# Mutational analysis of a minibinder interface

The target is a polymerase nucleotidyl transferase domain-containing protein from the FCB group.

Target sequence: METREDILEFLRANRELFRKQFHIVKIGLFGSFARSEQTAQSDIDLIIELDAPDTDVYLLKNSFREFIASRFNRGVDLAREKYLRPYARDVILKEAIFV

Starting minibinder: MSKVEELEKLVEEVEKNVGEEASDEIIDKLIKALEAVFKEDKKDFKKIIKNVIEEAKKRGLDPKKSLLYALLDVLEDVVKQELKLEELENQ

Structure prediction before any mutation:
Amino acid sequence: METREDILEFLRANRELFRKQFHIVKIGLFGSFARSEQTAQSDIDLIIELDAPDTDVYLLKNSFREFIASRFNRGVDLAREKYLRPYARDVILKEAIFV
Amino acid sequence: MSKVEELEKLVEEVEKNVGEEASDEIIDKLIKALEAVFKEDKKDFKKIIKNVIEEAKKRGLDPKKSLLYALLDVLEDVVKQELKLEELENQ
């Protein structure tokens, strides 16, 4: 079973790929993996920022979600920091680990 | 039906029609749902919509389809945020 450190190590190792292929300029881990409370069924929760026109973001996010999901054989949830609602922002950013 | 379930159904409805021509009815539903969700957050969706339309025109893309995708992206984020918060409340 993957650990928080396994996910973080992968994110750190692939930052250039994320920027070049998916236009991701900031990425962090949150949710159960960040708290080390994950199960075999847990999704990977990632918070991101993109440097791309809004017209591209939907497809870029879907492509990135599939890239991570295929690597870990898990569901992946992406949150954009730009659209975090106030109470969700407080909860998510408190536990998020950015690489 | 809960608010989150209503938003999830709207996402499903829009995704069924993504390969088809974007309708004014679906776009209007998305805008109204997002305005209601972000009412207390004071987010300016009119500016966001205008910027998406302008970007699409510059790039030679269909403005309505581009707007549909941009709004769907935001709605999916909202639904996932709400579902995650519910999980934490139930643990």
């Amino acid at each position: 079973m993957e650990t928080r450190e396994d996910i973080l190590e992968f994110l750190r190792a692939n930052r250039e790929l994320f920027r070049k292929q998916f236009h991701i300029v900031k990425i962090g881990l949150f949710g159960s993996f960040a708290r080390s409370e994950q199960t075999a069924q847990s999704d990977i929760d990632l918070i991101i920022e993109l440097d791309a026109p809004d017209t591209d973001v939907y497809l870029l996010k879907n492509s990135f979600r599939e890239f991570i999901a295929s690597r870990f054989n898990r569901g992946v949830d992406l949150a954009r920091e730009k659209y975090l609602r106030p109470y969700a922002r407080d909860v998510i950013l408190k536990e998020a680990i950015f690489v | 039906m809960s608010k989150v379930e209503e938003l999830e159904k709207l996402v499903e409805e829009v995704e069924k029609n993504v390969g088809e021509e974007a309708s004014d009815e679906i776009i209007d539903k998305l805008i109204k749902a997002l305005e209601a969700v972000f009412k207390e957050d004071k987010k300016d969706f009119k500016k966001i919509i205008k910027n998406v339309i302008e970007e699409a025109k510059k790039r030679g893309l269909d403005p309505k389809k581009s707007l549909l995708y941009a709004l769907l992206d935001v709605l999916e984020d909202v639904v996932k945020q709400e579902l995650k918060l519910e999980e934490l409340e139930n643990q």

All structures are computed, and each reported effect reflects a prediction model's assessment of the interface rather than a measurement.

## Contacts around target T55, K61 and Y83

Variant 1 changes R to Y at position 59 and L to F at position 88. Binder R59 hydrogen-bonds to target T55 and pairs with D56, while binder L88 grazes target R35 and V91. The calculation disfavors the variant, so the starting design remains the reference. No reliable pose emerges, leaving the loss of the arginine's polar contacts as only a possible cause.

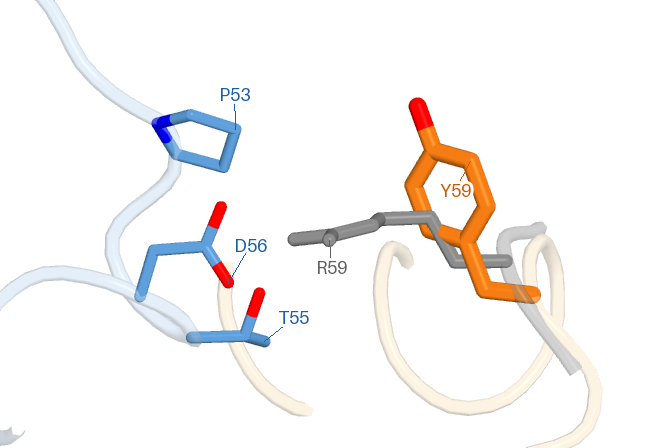
R to Y at position 59 near target P53, T55 and D56, with the old side chain gray, the new one orange and target residues blue. Dashes in these pictures mark polar contacts in a single prediction; the description keeps to bonds found in a majority of the models.

Variant 2 combines V to L at position 18, F to Y at position 38 and D to T at position 77. The valine has no stable contact, the phenylalanine rests against target R85, and the aspartate forms a salt bridge with target K61 and a hydrogen bond to the R80 backbone. The combination is predicted to be highly advantageous and becomes the reference. Binder L18 reaches target Y58, and binder Y38 bonds to the backbone of target Y83. Binder T77 keeps the backbone bond and trades the salt bridge for contact with target A79, Y83 and L84, a largely nonpolar patch that probably suits its methyl group. Any of the three mutations may contribute.

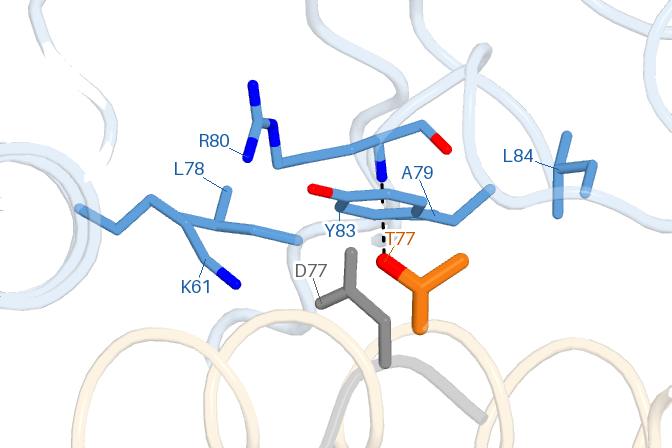
D to T at position 77, with target K61, A79, R80, Y83 and L84.

Variant 3 introduces D to L at position 73 and K to Q at position 80. Binder D73 forms salt bridges with target K61 and R80, as binder K80 does with target D45 and D77. The pair is strongly disfavored by the calculation. The leucine touches target V57, K61 and Y83, and the glutamine only target D77, which probably cannot replace the lost charge pairing.

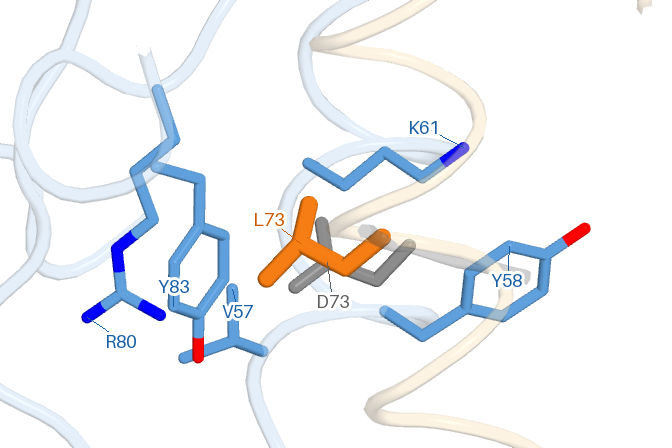
D to L at position 73, with target V57, K61, R80 and Y83.

## Along the binder's fourth helix

Variant 4 carries E to Q at position 76 and Q to F at position 81. Binder E76 pairs with target K61 and R65, while binder Q81 lies against target L84, R85 and A88 and bonds to the R85 backbone. The predicted effect is damaging. The new glutamine meets target Y58, and the phenylalanine settles among target F30, A79, L84, A88 and I92. This packing may not offset the lost polar contacts, which include the bond from binder T77 to target R80.

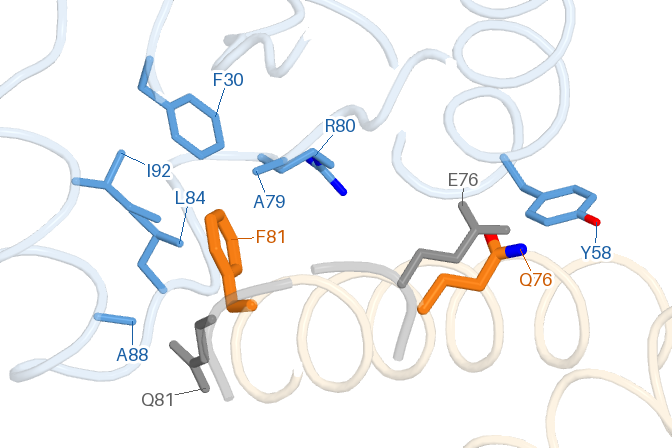
Q to F at position 81 and E to Q at position 76, with target F30, Y58, L84 and I92.

Variant 5 changes K to T at position 80 and K to Y at position 84. The first lysine touches target F30 and pairs with D45 and D77; the second pairs with target E95 but sits near the positive R35. The calculation favors this variant, which becomes the reference. Binder T80 bonds to the backbone of target L78. Binder Y84 covers target F30, G31, V91 and I92 and hydrogen-bonds to E95. The backbone bond, nonpolar burial and relief of repulsion could each help.

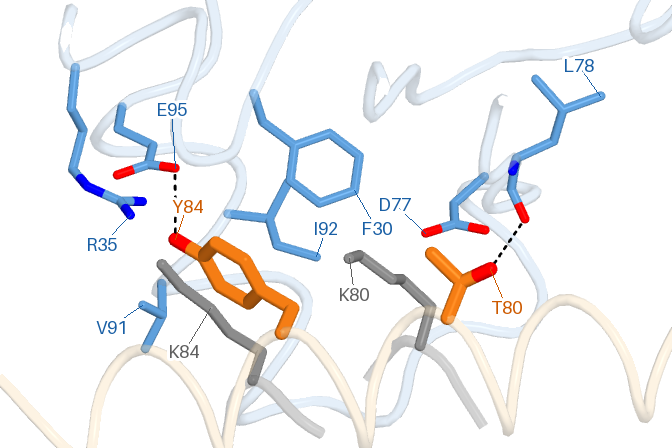
K to Y at position 84 and K to T at position 80, with target F30, R35, L78, V91 and E95.

Variant 6 makes A to P at position 22 and L to K at position 83, where neither original residue has a lasting target contact. Predicted to be advantageous, both mutations are carried into the reference. Binder K83 forms salt bridges with target D43 and D77, plausibly restoring a positive partner to the acidic patch that binder K80 once served. The proline makes no stable contact, though it might stiffen its loop.

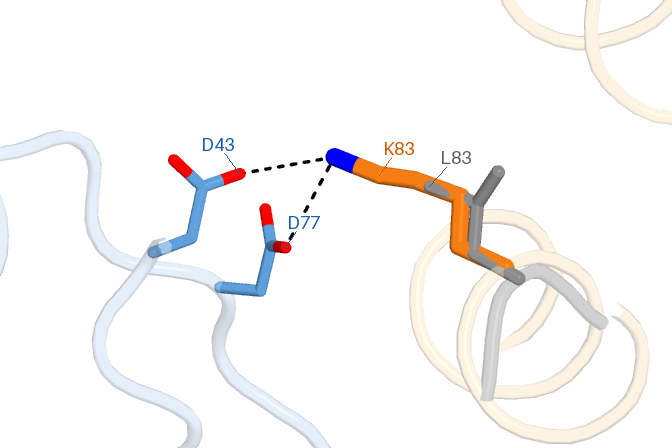
L to K at position 83, with target D43 and D77.

## The target Y58–K61 face and the central patch

Variant 7 tests E to Q at position 15 and N to E at position 17. Binder E15 hydrogen-bonds to target Y58, whereas the asparagine has no regular partner. The mutations are predicted to be tolerated, with no gain, and the reference stays. The glutamine only brushes target Y58, suggesting that the bond is dispensable.

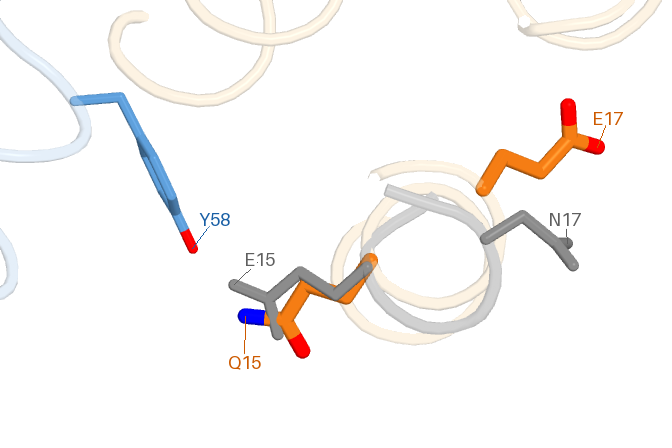
E to Q at position 15 and N to E at position 17, with target Y58.

Variant 8 pairs E to A at position 76 with T to D at position 77. The glutamate engages target Y58, K61 and R65, and the threonine sits against target A79, Y83 and L84. The calculation disfavors the change. The alanine loses contact, while the aspartate regains target K61 but gives up Y83 and L84. This fits a preference for threonine, although the missing glutamate may also matter.

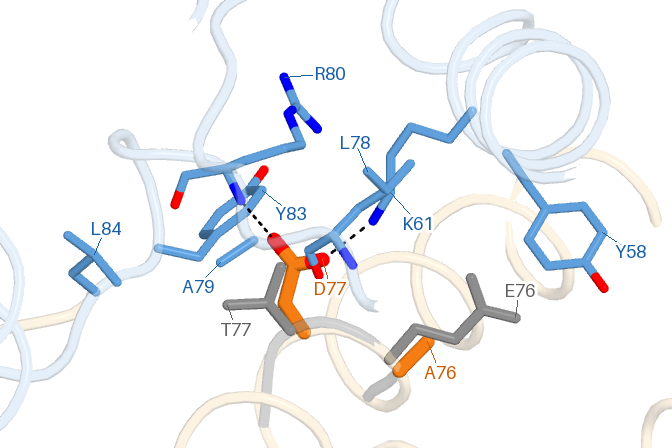
T to D at position 77 and E to A at position 76, with target Y58, K61, R80 and Y83.

Variant 9 comprises V to M at position 11, K to Q at position 47 and A to G at position 70. Only the alanine approaches the target, lightly, at D54. The prediction is essentially unchanged, and the mutations are not retained. None of the new residues holds a target contact, which probably explains the tolerance.

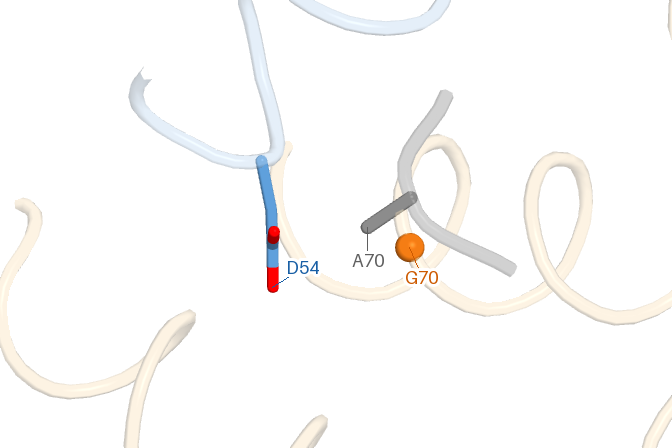
A to G at position 70, with target D54.

Variant 10 introduces D to I at position 73 and Q to K at position 81, replacing the partner of target K61 and R80 and the residue bonded to the target R85 backbone. It is predicted to be severely damaging. The binder cannot be placed with confidence, so its contacts are unknown, but removing an acid and adding a base probably suits this positively charged surface poorly.

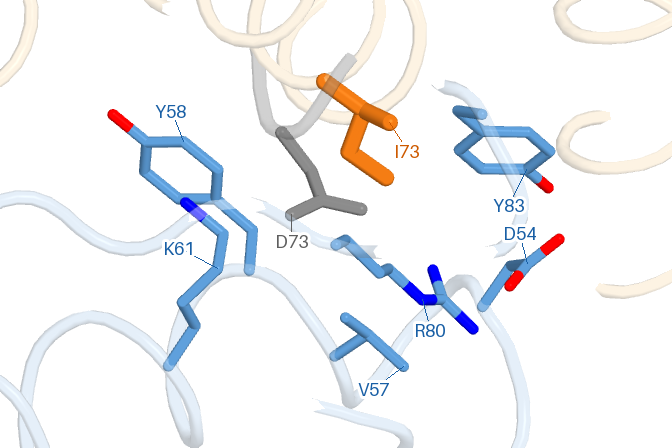
D to I at position 73, with target Y58, K61, R80 and Y83.

## The flanks at target F30 and Y58

Variant 11 changes Y to R at position 84 and E to A at position 87. The tyrosine covers the patch around target F30 and bonds to E95, while the glutamate lies near the like-charged target D45. The calculation is indifferent, leaving the reference in place. The arginine still touches target F30 and V91 and pairs with E95, although close to R35. That salt bridge and the removal of acid–acid repulsion may balance the loss of the ring.

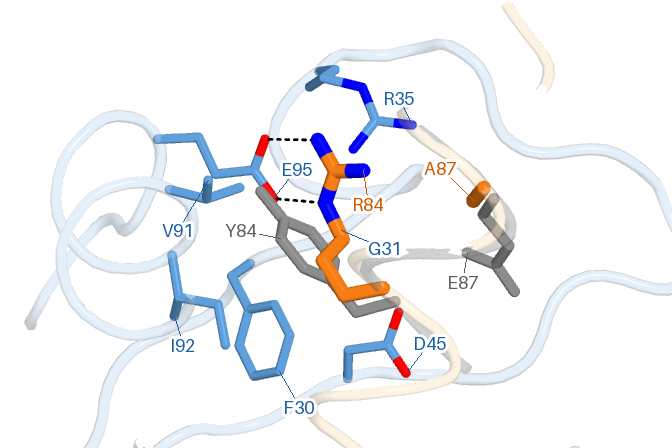
Y to R at position 84 and E to A at position 87, with target F30, R35, D45 and E95.

Variant 12 carries L to F at position 18 and L to M at position 72. Both leucines lean on target Y58. The exchange is predicted to be neutral and is not adopted. Both replacements keep that contact, and the phenylalanine adds target L59, so this surface appears to accept several hydrophobic shapes.

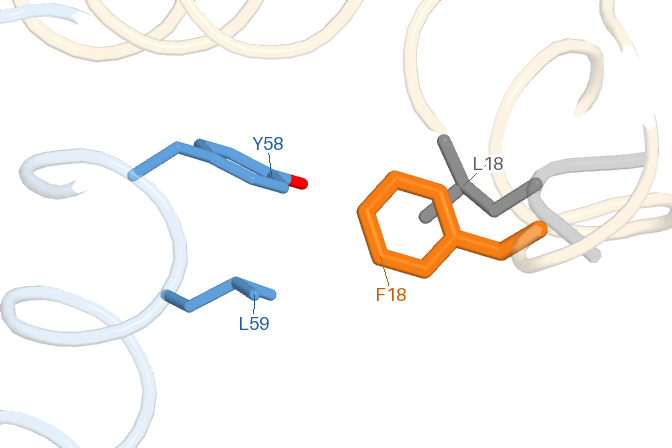
L to F at position 18, with target Y58 and L59.

## Charged sites around target K61 and D77

Variant 13 combines D to W at position 73 with V to L at position 74. The aspartate bridges target K61 and R80, and the valine touches target Y83. The calculation strongly disfavors the result. The leucine preserves its contact, and the tryptophan spreads across target I48, L50, V57 and their neighbors. As with leucine at position 73, nonpolar contact seems a poor substitute for the salt bridges.

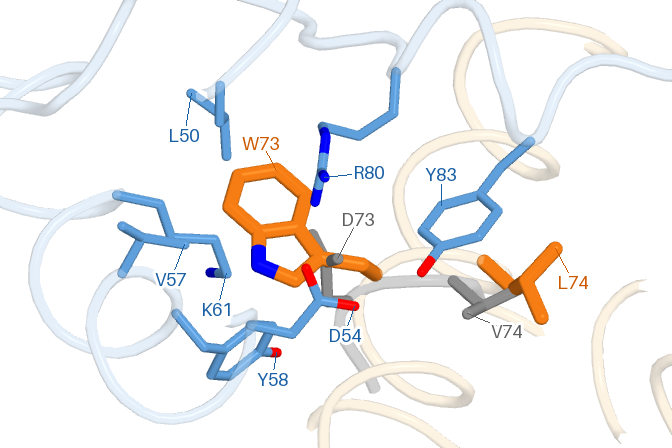
D to W at position 73 and V to L at position 74, with target L50, V57, K61, R80 and Y83.

Variant 14 makes T to S at position 77, K to E at position 83 and Y to K at position 84. The original residues respectively meet the target's A79 patch, its acids D43 and D77, and its F30 patch. Together the mutations are predicted to be damaging. The serine keeps only the backbone bond, the glutamate faces target D77, and the lysine pairs with target E95 but lies near R35. Reduced packing and like-charge repulsion are both plausible causes.

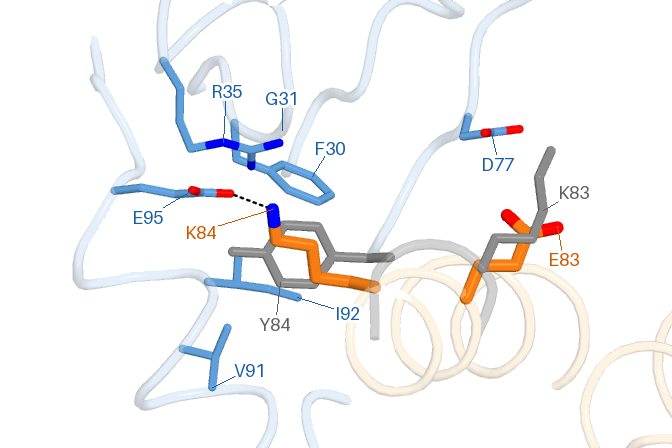
Y to K at position 84 and K to E at position 83, with target F30, R35, D77 and E95.

Variant 15 tests E to T at position 15 and T to W at position 80. The old side chains bond to target Y58 and the target L78 backbone, respectively. This variant is heavily disfavored in the calculation. Binder T15 scarcely reaches target Y58, while the tryptophan contacts target F30, A79 and I92 and bonds to D77 instead of L78. Binder E76 also loses its salt bridge with target K61, suggesting that the bulky ring shifts the helix.

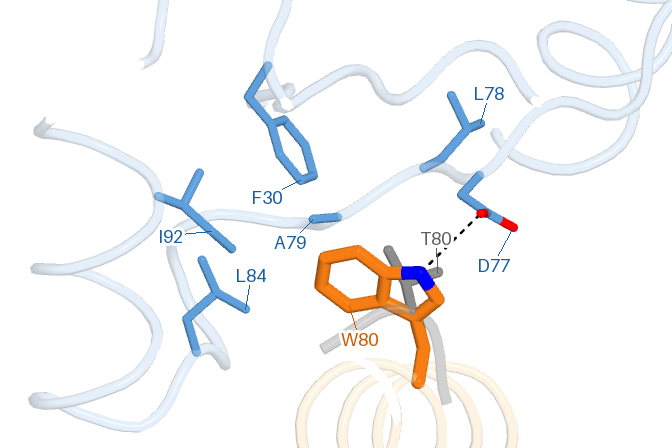
T to W at position 80, with target F30, D77, L78, A79 and I92.

## The target R85 region and the binder's periphery

Variant 16 comprises E to M at position 76, Q to F at position 81 and Q to Y at position 91. Binder E76 pairs with target K61 and R65, binder Q81 bonds to the target R85 backbone, and binder Q91 skims target R35 and E37. The set is predicted to be tolerated but does not displace the reference. The methionine touches target Y58, the phenylalanine target R85, Y87, A88, V91 and I92, and the tyrosine target E37. Added packing may compensate for lost polar contacts here, although the difference from variant 4 cannot be assigned to one mutation.

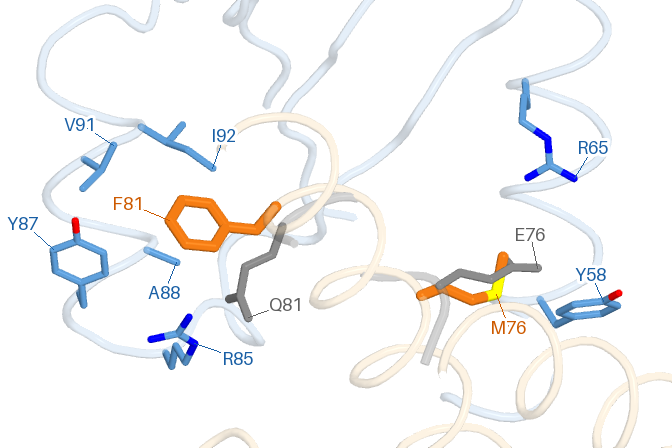
Q to F at position 81 and E to M at position 76, with target Y58, R65, R85, Y87 and V91.

Variant 17 changes E to K at position 6 and K to Q at position 47, both without persistent target partners. The calculation shows no clear preference, and the reference stands. The new residues also make no stable contact, consistent with positions outside the interface.

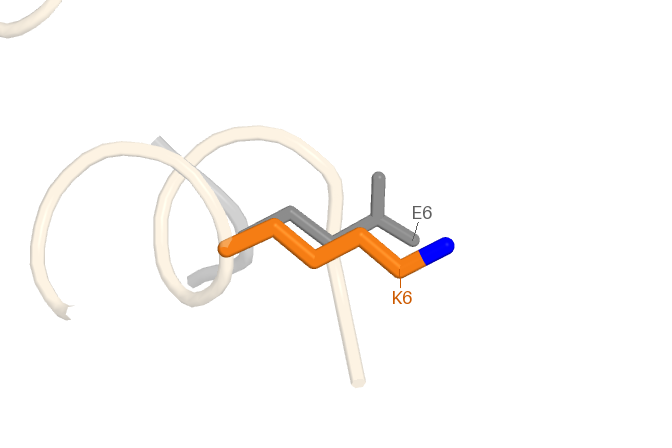
E to K at position 6, with no target residue close enough to be drawn.

Variant 18 introduces V to I at position 52 and Q to N at position 81. The valine lies at the fringe of target D54 and T55, and the glutamine contacts target L84, R85 and A88. The predicted damage is large. The isoleucine grazes target Y83, while the asparagine retains only target L84. The shorter amide probably cannot reach the target R85 backbone, though the isoleucine may also disturb the binder's fit.

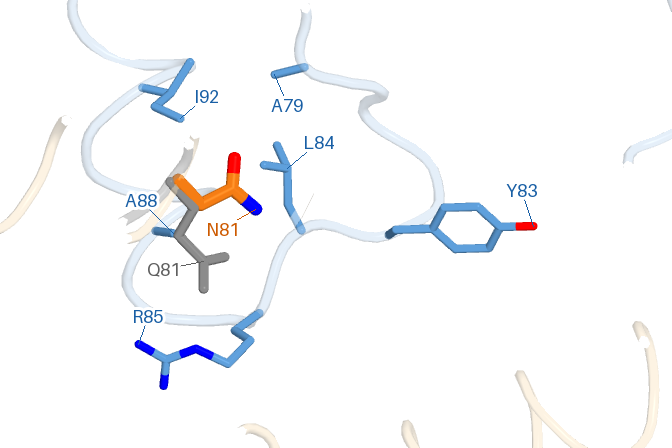
Q to N at position 81, with target L84, R85 and A88.

Variant 19 pairs E to I at position 76 with Q to Y at position 81, replacing the partners of target K61 and R65 and of the target R85 backbone. The calculation disfavors it. The isoleucine rests on target Y58 and the tyrosine on target L84, R85 and A88. The polar contacts are lost without the broader packing of variant 16, which may explain the decline.

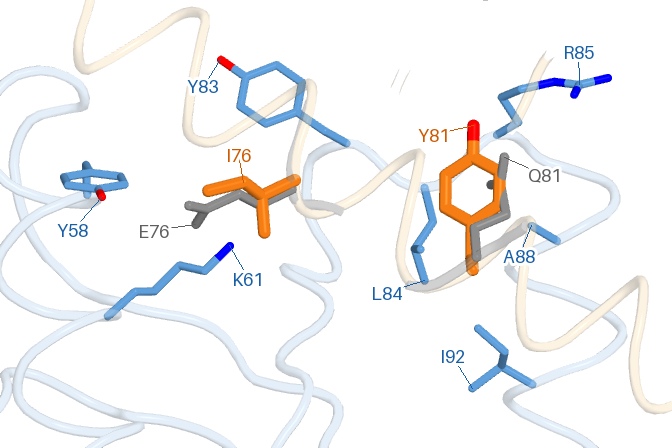
Q to Y at position 81 and E to I at position 76, with target Y58, K61, L84, R85 and A88.

## The interface as a whole

The best design is variant 6, which includes the mutations of variants 2 and 5. The calculation strongly favors it over the start, and its interface is predicted with confidence.

Final minibinder: MSKVEELEKLVEEVEKNLGEEPSDEIIDKLIKALEAVYKEDKKDFKKIIKNVIEEAKKRGLDPKKSLLYALLDVLETVVTQEKYLEELENQ

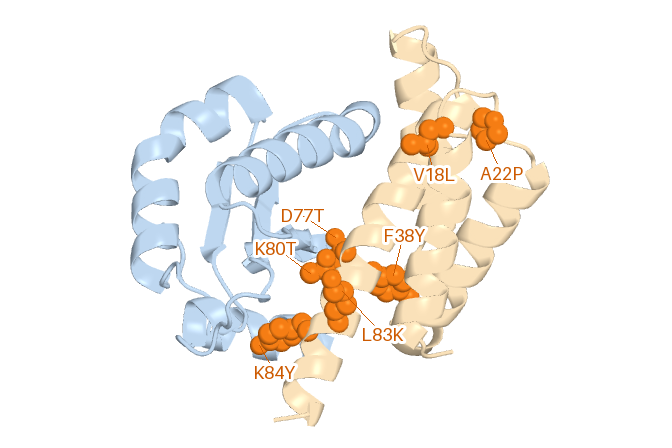
The final complex, with the target pale blue, the binder pale orange and side chains that differ from the start as orange spheres.

The predictions favor an interface carried by the binder's fourth helix, though each positional preference is an inference because mutations always come in groups. On that helix, they favor aspartate at position 73 for target K61 and R80, and lysine at position 83 for target D43 and D77. Threonines at positions 77 and 80 combine compact packing with bonds to the target backbone, and glutamine at position 81 reaches the backbone of target R85. Tyrosine at position 84 suits the patch around target F30, with arginine tolerated alongside alanine at position 87. Glutamate at position 76 complements target K61 and R65, although it and the glutamine can be replaced in one more hydrophobic combination. Support comes from hydrophobic residues at positions 18 and 72 against target Y58, tyrosine at position 38 and arginine at position 59.

The calculations argue against hydrophobic residues at binder position 73, a bulky ring at 80, a shortened amide at 81 and an acid at 83. They show little to gain from changing binder positions 6, 11, 17 or 47, which make no lasting contact with the target.